# Fitting a minibinder to an Alicyclobacillus peptidase domain

The surface the binder covers is an exposed β-strand, flanked by a helix, a short loop and the target's N-terminus. It belongs to a peptidase A2 domain-containing protein from Alicyclobacillus, possibly shown here as a single domain. Every structure and binding outcome below is computed rather than measured.

Target sequence: MVQAVALVRGRVVDDVFQMTLHINGKPVHPVVLDTGAATLILNGEIARRLHLPNLGAIQVVGVGGAASAFRSKCDLKLGNRLFRDVPCVVIKRFSKQGLLGLKFFRDNQLGIMLNPRMQTLRVYRT

Starting binder, 65 residues: MEERVELRVGDVPVNVVYTPEDGDTRYDIAFRSDEDPYFFFLWSSRPLTDEELAELVRALMAEAE

A model of the two together, with the target as the first chain:
Amino acid sequence: MVQAVALVRGRVVDDVFQMTLHINGKPVHPVVLDTGAATLILNGEIARRLHLPNLGAIQVVGVGGAASAFRSKCDLKLGNRLFRDVPCVVIKRFSKQGLLGLKFFRDNQLGIMLNPRMQTLRVYRT
Amino acid sequence: MEERVELRVGDVPVNVVYTPEDGDTRYDIAFRSDEDPYFFFLWSSRPLTDEELAELVRALMAEAE
Repeated sequence: MVQAVALVRGRVVDDVFQMTLHINGKPVHPVVLDTGAATLILNGEIARRLHLPNLGAIQVVGVGGAASAFRSKCDLKLGNRLFRDVPCVVIKRFSKQGLLGLKFFRDNQLGIMLNPRMQTLRVYRT
Repeated sequence: MEERVELRVGDVPVNVVYTPEDGDTRYDIAFRSDEDPYFFFLWSSRPLTDEELAELVRALMAEAE
């Protein structure tokens, strides 16, 4: 029914799971697990450091109103599992370094199990 | 329009929230094992029956140990 494909160790800080992801081969920390509808979001500093391409401007709506952003893509390593050409959104003034949302998992036919005490995220192919 | 159901897997109560999404159903599954909370999220293009959900949770509980 489901098959475990990755294990990610992280930390729970203020009831939010944070982890390190490798994006285009470079570590990005912290990346926040978001239970909302987002895919992968990175801030402008990370995008410059990783030389992420600007694939088109967009507007995103957040708690502070609309923000300028652009579409991009990257290679994402989640635990030991590599996902190539992952769509992402760069929000230039995003206060966190990154956010990985549940839409990423849906789009890749993945399920996840969060164990807050052990501070692990187990990823399943469904 | 989400729905909620409580299942039992052995002696363990399992809370399931069903949320329809275009083409899929999102399942948010919560249970406790040895006092620890576990949260599982998956999407399925066909509705899962209560028995299928119980089998899934049984497998997840075995992996949590």

The binder's fourth strand pairs with the target's strand at Ile112 and Leu114, while its helix lies against target Met1, Val2, Met113 and Tyr124. Each round mutates the current lead, initially the starting binder.

## Round 1

Is F39H+L42H+E63D predicted to bind better than, worse than or the same as the current lead?

Far worse, and no reliable pose emerges. In the lead, strand residues Phe39 and Leu42 rest on target Pro116 and Thr126, and helix residue Glu63 hydrogen-bonds to target Tyr124. The polar histidines may suit the strand poorly, but the three effects cannot be separated.

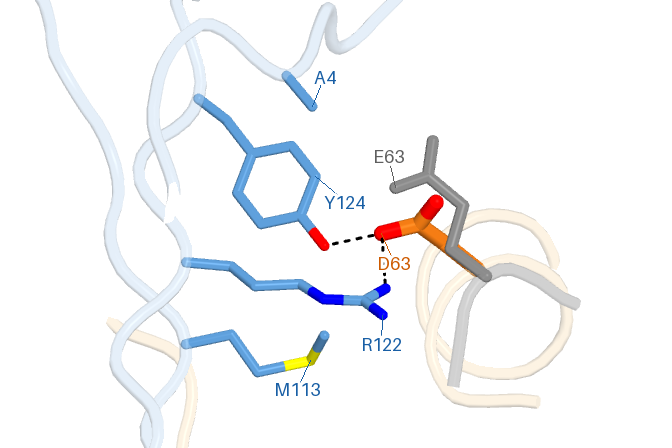
E63D beside target Met113, Arg122 and Tyr124, with the old side chain gray, the new one orange and target residues blue. These views use one predicted model apiece and draw its polar contacts as dashes; only those that persist from model to model count as bonds in the text.

## Round 2

Is D36Q+W43D expected to help or harm the complex?

It harms it severely, leaving the binder's placement uncertain. Binder Asp36 loses the charge behind its salt bridge to target Arg117. At the strand's other end, a small acid replaces Trp43, which covers target Leu102, Phe105 and Arg106. That largely hydrophobic patch is probably a poor home for a carboxylate.

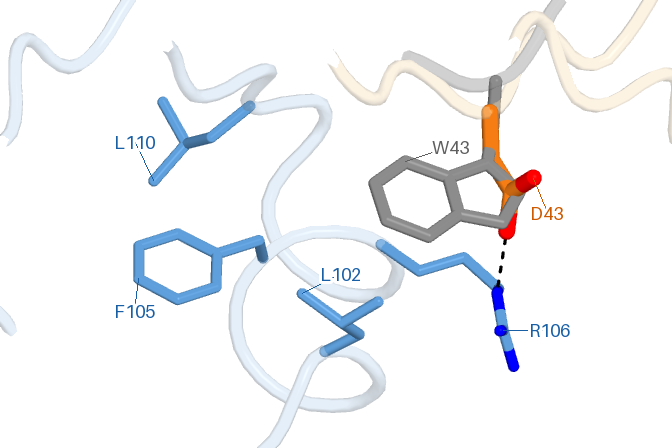
W43D with target Leu102, Phe105 and Arg106.

## Round 3

A colleague expects E21Y+P37N to weaken binding. Does the prediction agree?

Yes, it does. Binder Glu21 forms a salt bridge with target Arg106, which the uncharged tyrosine only grazes. Binder Trp43 also loses its packing on target Leu102 and Phe105. Proline and asparagine at 37 both make scant contact, so the losses around the target's helix are the likelier cause.

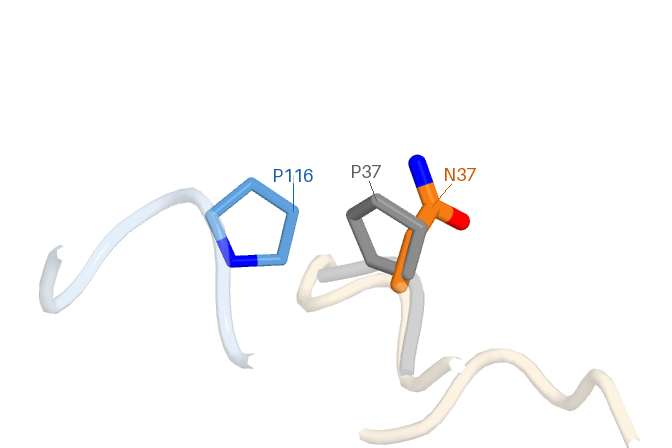
P37N near target Pro116.

## Round 4

Does the model favor or disfavor complex formation with Y38D+F41L?

It disfavors it, and the pose changes. Binder Tyr38 packs on target Met113 and Asn115, hydrogen-bonding to the latter, whereas Asp38 pairs with target Arg117. Binder Phe41 packs on target Leu102 and Ile112, but Leu41 loses both and moves its backbone hydrogen bond from Ile112 to Leu114. The rings may help hold the strands in register.

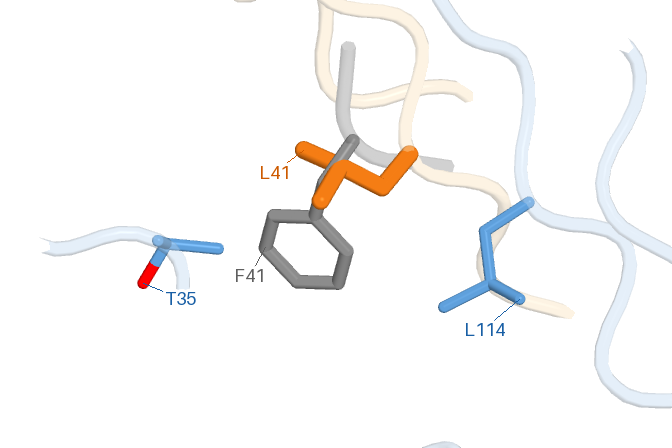
F41L with target Thr35 and Leu114, the old binder laid onto the new pose.

## Round 5

Does D22W+F40D compromise predicted binding?

Yes, and the binder docks differently. In its loop, Trp22 leans on target Arg106 without the backbone hydrogen bond Asp22 makes. On its strand, Phe40 covers target Gly111, Ile112, Met113 and Tyr124, while Asp40 ends up against Asn115. The cost of burying a charge could explain the shift.

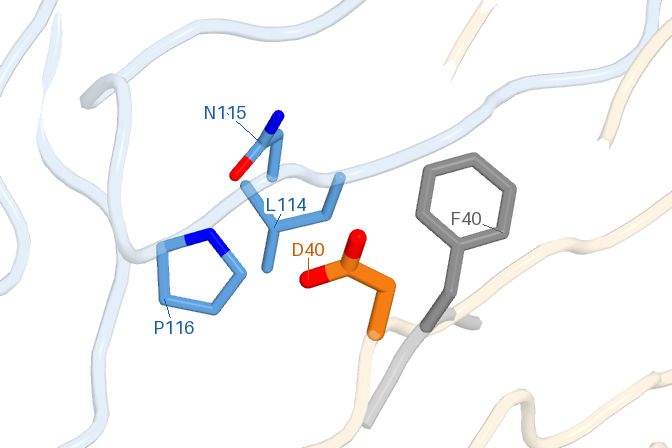
F40D with target Leu114, Asn115 and Pro116, the old binder laid onto the new pose.

## Round 6

Going by the prediction, would you keep or drop F39W+F41L+W43P?

Drop it, since modelled binding suffers greatly and no trustworthy pose remains. The binder's ring on target Pro116 grows, while those facing target Leu102 disappear. Proline also lacks a backbone NH and tends to disrupt strands, so several causes are plausible.

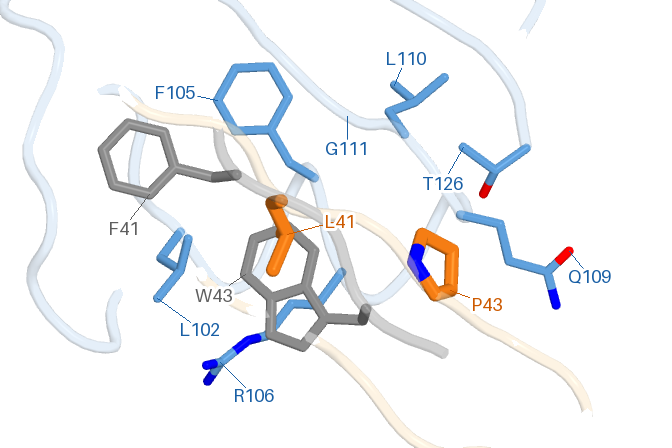
F41L and W43P with target Leu102, Phe105 and Arg106.

## Round 7

How does F40D+L60F compare with the current lead in predicted binding?

It is worse, with an altered pose. Binder Asp40 only brushes target Leu114 and Pro116. On the binder's helix, Leu60 packs on target Met113 and Tyr124, but Phe60 meets Met113 and Asn115. Both F40D variants change pose, which casts suspicion on the aspartate without isolating it.

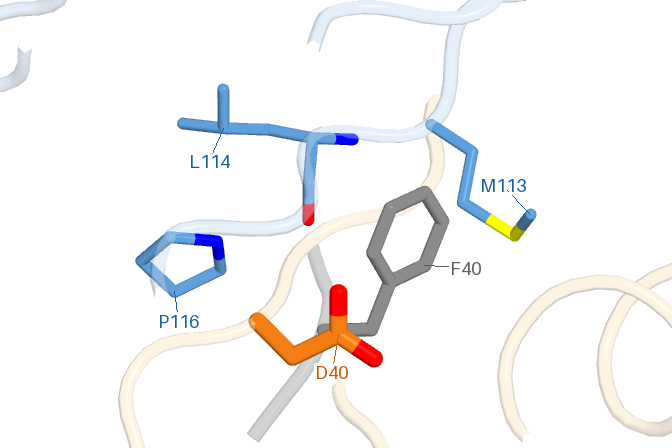
F40D with target Met113, Leu114 and Pro116, the old binder laid onto the new pose.

## Round 8

Is F39M+F40Q+L56I helpful or harmful to the modelled complex?

Very harmful, with no dependable pose. The binder loses its rings against target Pro116 and Met113, and position 40 turns polar. Its Leu56, which packs on target Met1 and Val2, becomes β-branched and less suited to a helix. Any of these could contribute.

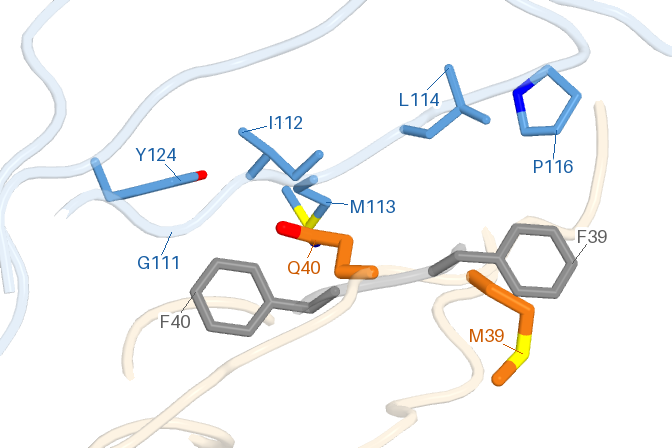
F40Q and F39M with target Met113, Pro116 and Tyr124, the variant laid onto the earlier design's pose.

## Round 9

My colleague thinks F39Y+A59K+E63D binds more poorly than the current lead. Is that the prediction?

No, it is predicted to bind far more strongly and becomes the current lead. Binder Tyr39 retains the backbone bond to target Leu114 and the packing on Pro116. On the binder's helix, Lys59 reaches target Val2, where alanine has no steady contact, and the shorter Asp63 packs on target Tyr124 while still hydrogen-bonding to it. A better-seated helix is a plausible explanation. E63D's presence here also points to the histidines as round 1's problem.

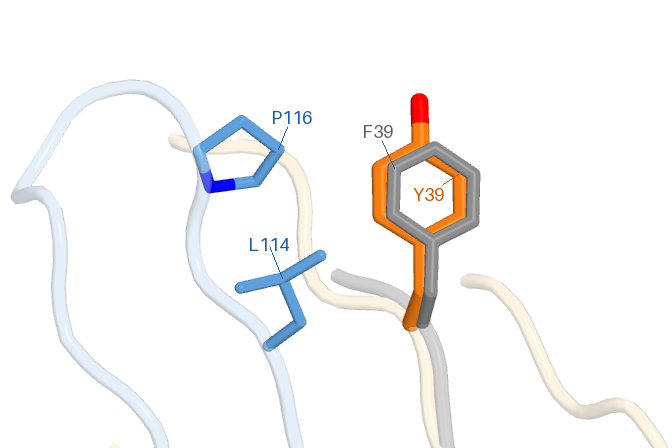
F39Y with target Leu114 and Pro116.

## Round 10

Is complex formation predicted to be favored or disfavored by E52L+L56F?

Strongly disfavored. Binder Glu52 and Leu56 both pack on target Met1. Leu52 makes no steady contact, and Phe56 retains only target Val2. The helix seems to lose its hold on the target's N-terminus despite becoming more hydrophobic.

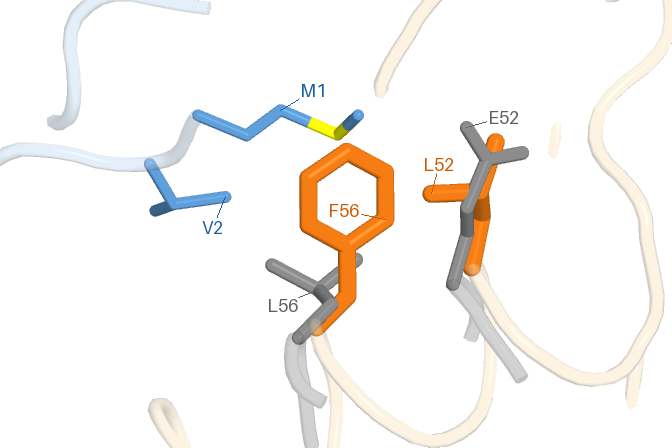
L56F and E52L with target Met1 and Val2.

## Round 11

Would R26L+L56T+L60N compromise binding in the model?

Yes, badly, and the pose becomes unreliable. Arg26, on the binder's third strand, only skims target Thr35 and Leu102. The helix leucines cover target Met1, Val2, Met113 and Tyr124, so their small polar replacements are the likelier culprits.

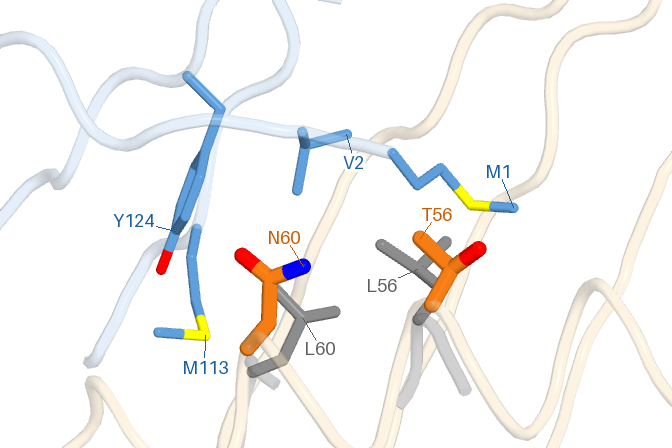
L60N and L56T with target Met1, Val2, Met113 and Tyr124, the variant laid onto the earlier design's pose.

## Round 12

Would you keep E2I+F41W or drop it?

Keep it, as predicted binding improves and it becomes the current lead. Binder position 2, near the chain's start, makes no steady target contact either way. Binder Phe41 packs only on target Ile112 in the previous lead, whereas Trp41 also reaches Leu102 and Leu114 and preserves the backbone bond. The larger ring probably fills this hydrophobic site better.

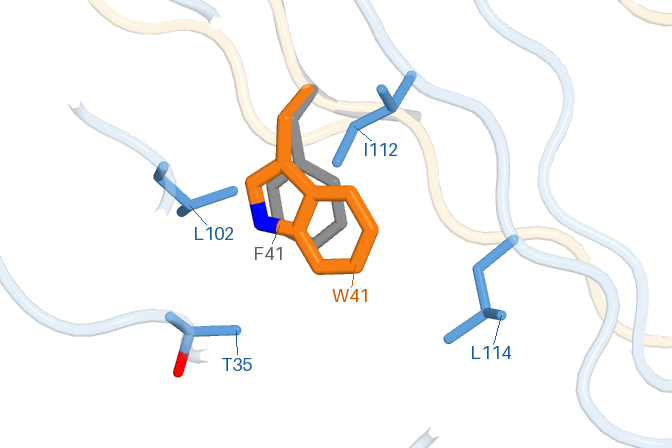
F41W with target Thr35, Leu102, Ile112 and Leu114.

## Round 13

Is E21Y+D22W expected to bind better, worse or the same?

Worse. Binder Tyr21 gives up both a salt bridge and a backbone hydrogen bond to target Arg106. Binder Trp22 keeps its backbone bond and packs on target Lys103 and Arg106, and binder Trp41 gains target Thr35. The added packing apparently cannot make up for removing acids beside these basic residues.

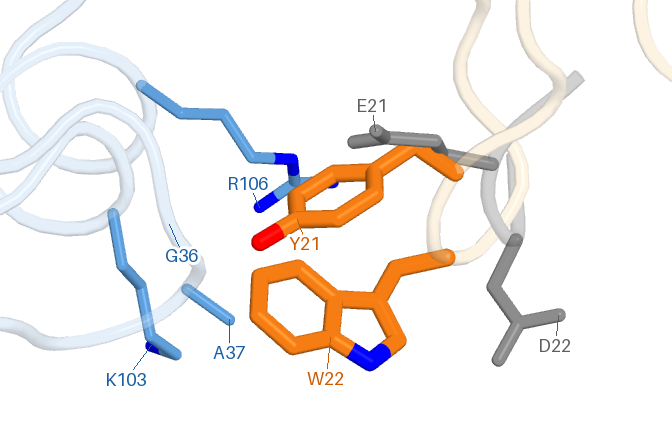
D22W and E21Y with target Lys103 and Arg106.

## Round 14

Is L42F+L48F predicted to be harmful or helpful?

Neither, as it is roughly neutral, and the lead stays. Binder Leu42 packs on target Thr126, while Phe42 makes only glancing contact with Gly111 and Thr126. Binder loop position 48 has no steady contact before or after. Extra bulk seems to offer little at either site.

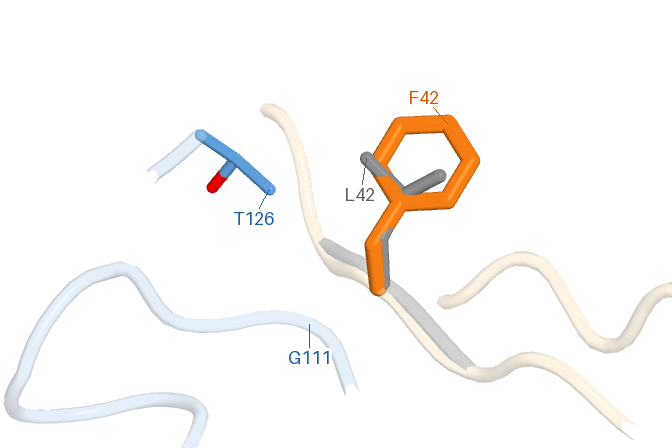
L42F with target Gly111 and Thr126.

## Round 15

Is my colleague right to expect weaker binding from F40A+A64V?

No, predicted binding is stronger, and this becomes the current lead. Binder Ala40 retains only target Met113 from the phenylalanine's broad footprint, while Val64, at the helix's end, packs on target Arg122. Binder Asp36 gains packing and a hydrogen bond with target Asn115, and binder Trp41 trades target Leu114 for Thr35.

Neither mutation can be credited alone, but position 40 evidently does not need a ring. The earlier aspartate and glutamine may have suffered from their polarity.

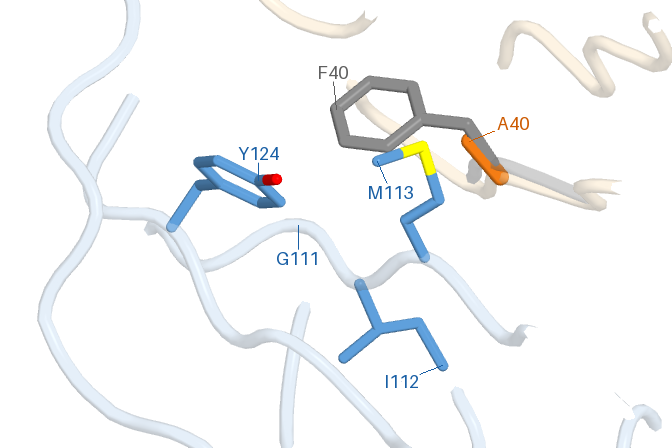
F40A with target Gly111, Ile112, Met113 and Tyr124.

## Round 16

Does E21D+Y39F favor or disfavor the modelled complex?

Neither, so the lead stands. Binder Asp21 preserves the salt bridge and backbone bond to target Arg106 and adds packing there. Binder Phe39 matches the tyrosine's contacts, though binder Leu56 loses target Met1. The hydroxyl looks dispensable, suggesting that round 9's gain comes mainly from the helix.

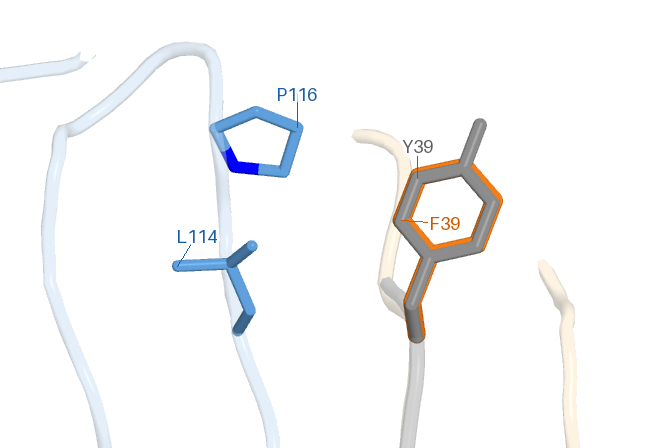
Y39F with target Leu114 and Pro116.

## The resulting design

The best design comes from round 15 and carries E2I+F39Y+F40A+F41W+A59K+E63D+A64V. It is predicted to bind far better than the start, with a confidently modelled interface.

Final binder: MIERVELRVGDVPVNVVYTPEDGDTRYDIAFRSDEDPYYAWLWSSRPLTDEELAELVRKLMADVE

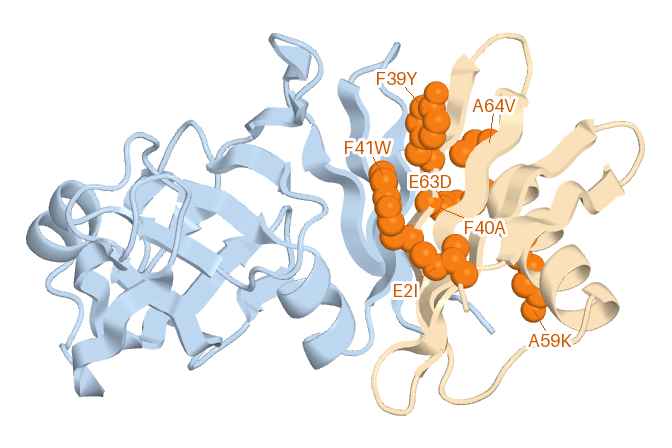
The whole final complex, with the target pale blue, the binder pale orange and side chains that differ from the start as orange spheres.

## What this target wants

The predictions favor a binder strand paired through positions 39 and 41 with target Leu114 and Ile112. The preferred side chains are phenylalanine or tyrosine at 39 against target Pro116, and tryptophans at 41 and 43 around target Leu102. Tyr38 covers target Met113 and Asn115, alanine suffices at 40, and 42 accepts leucine or phenylalanine.

They also favor acids at binder positions 21, 22 and 24 near target Arg106, and at 36 near Arg117. On the binder's helix, Leu56 and Lys59 cover the target's N-terminus, while Leu60, Asp63 and Val64 meet target Met113, Tyr124 and Arg122.

Because mutations always come in groups, the cautions are inferences. The predictions argue against charged or strongly polar residues at binder positions 38 to 43, proline at 43, aromatics in place of the acids at 21 and 22, and replacement of the leucines at 56 and 60.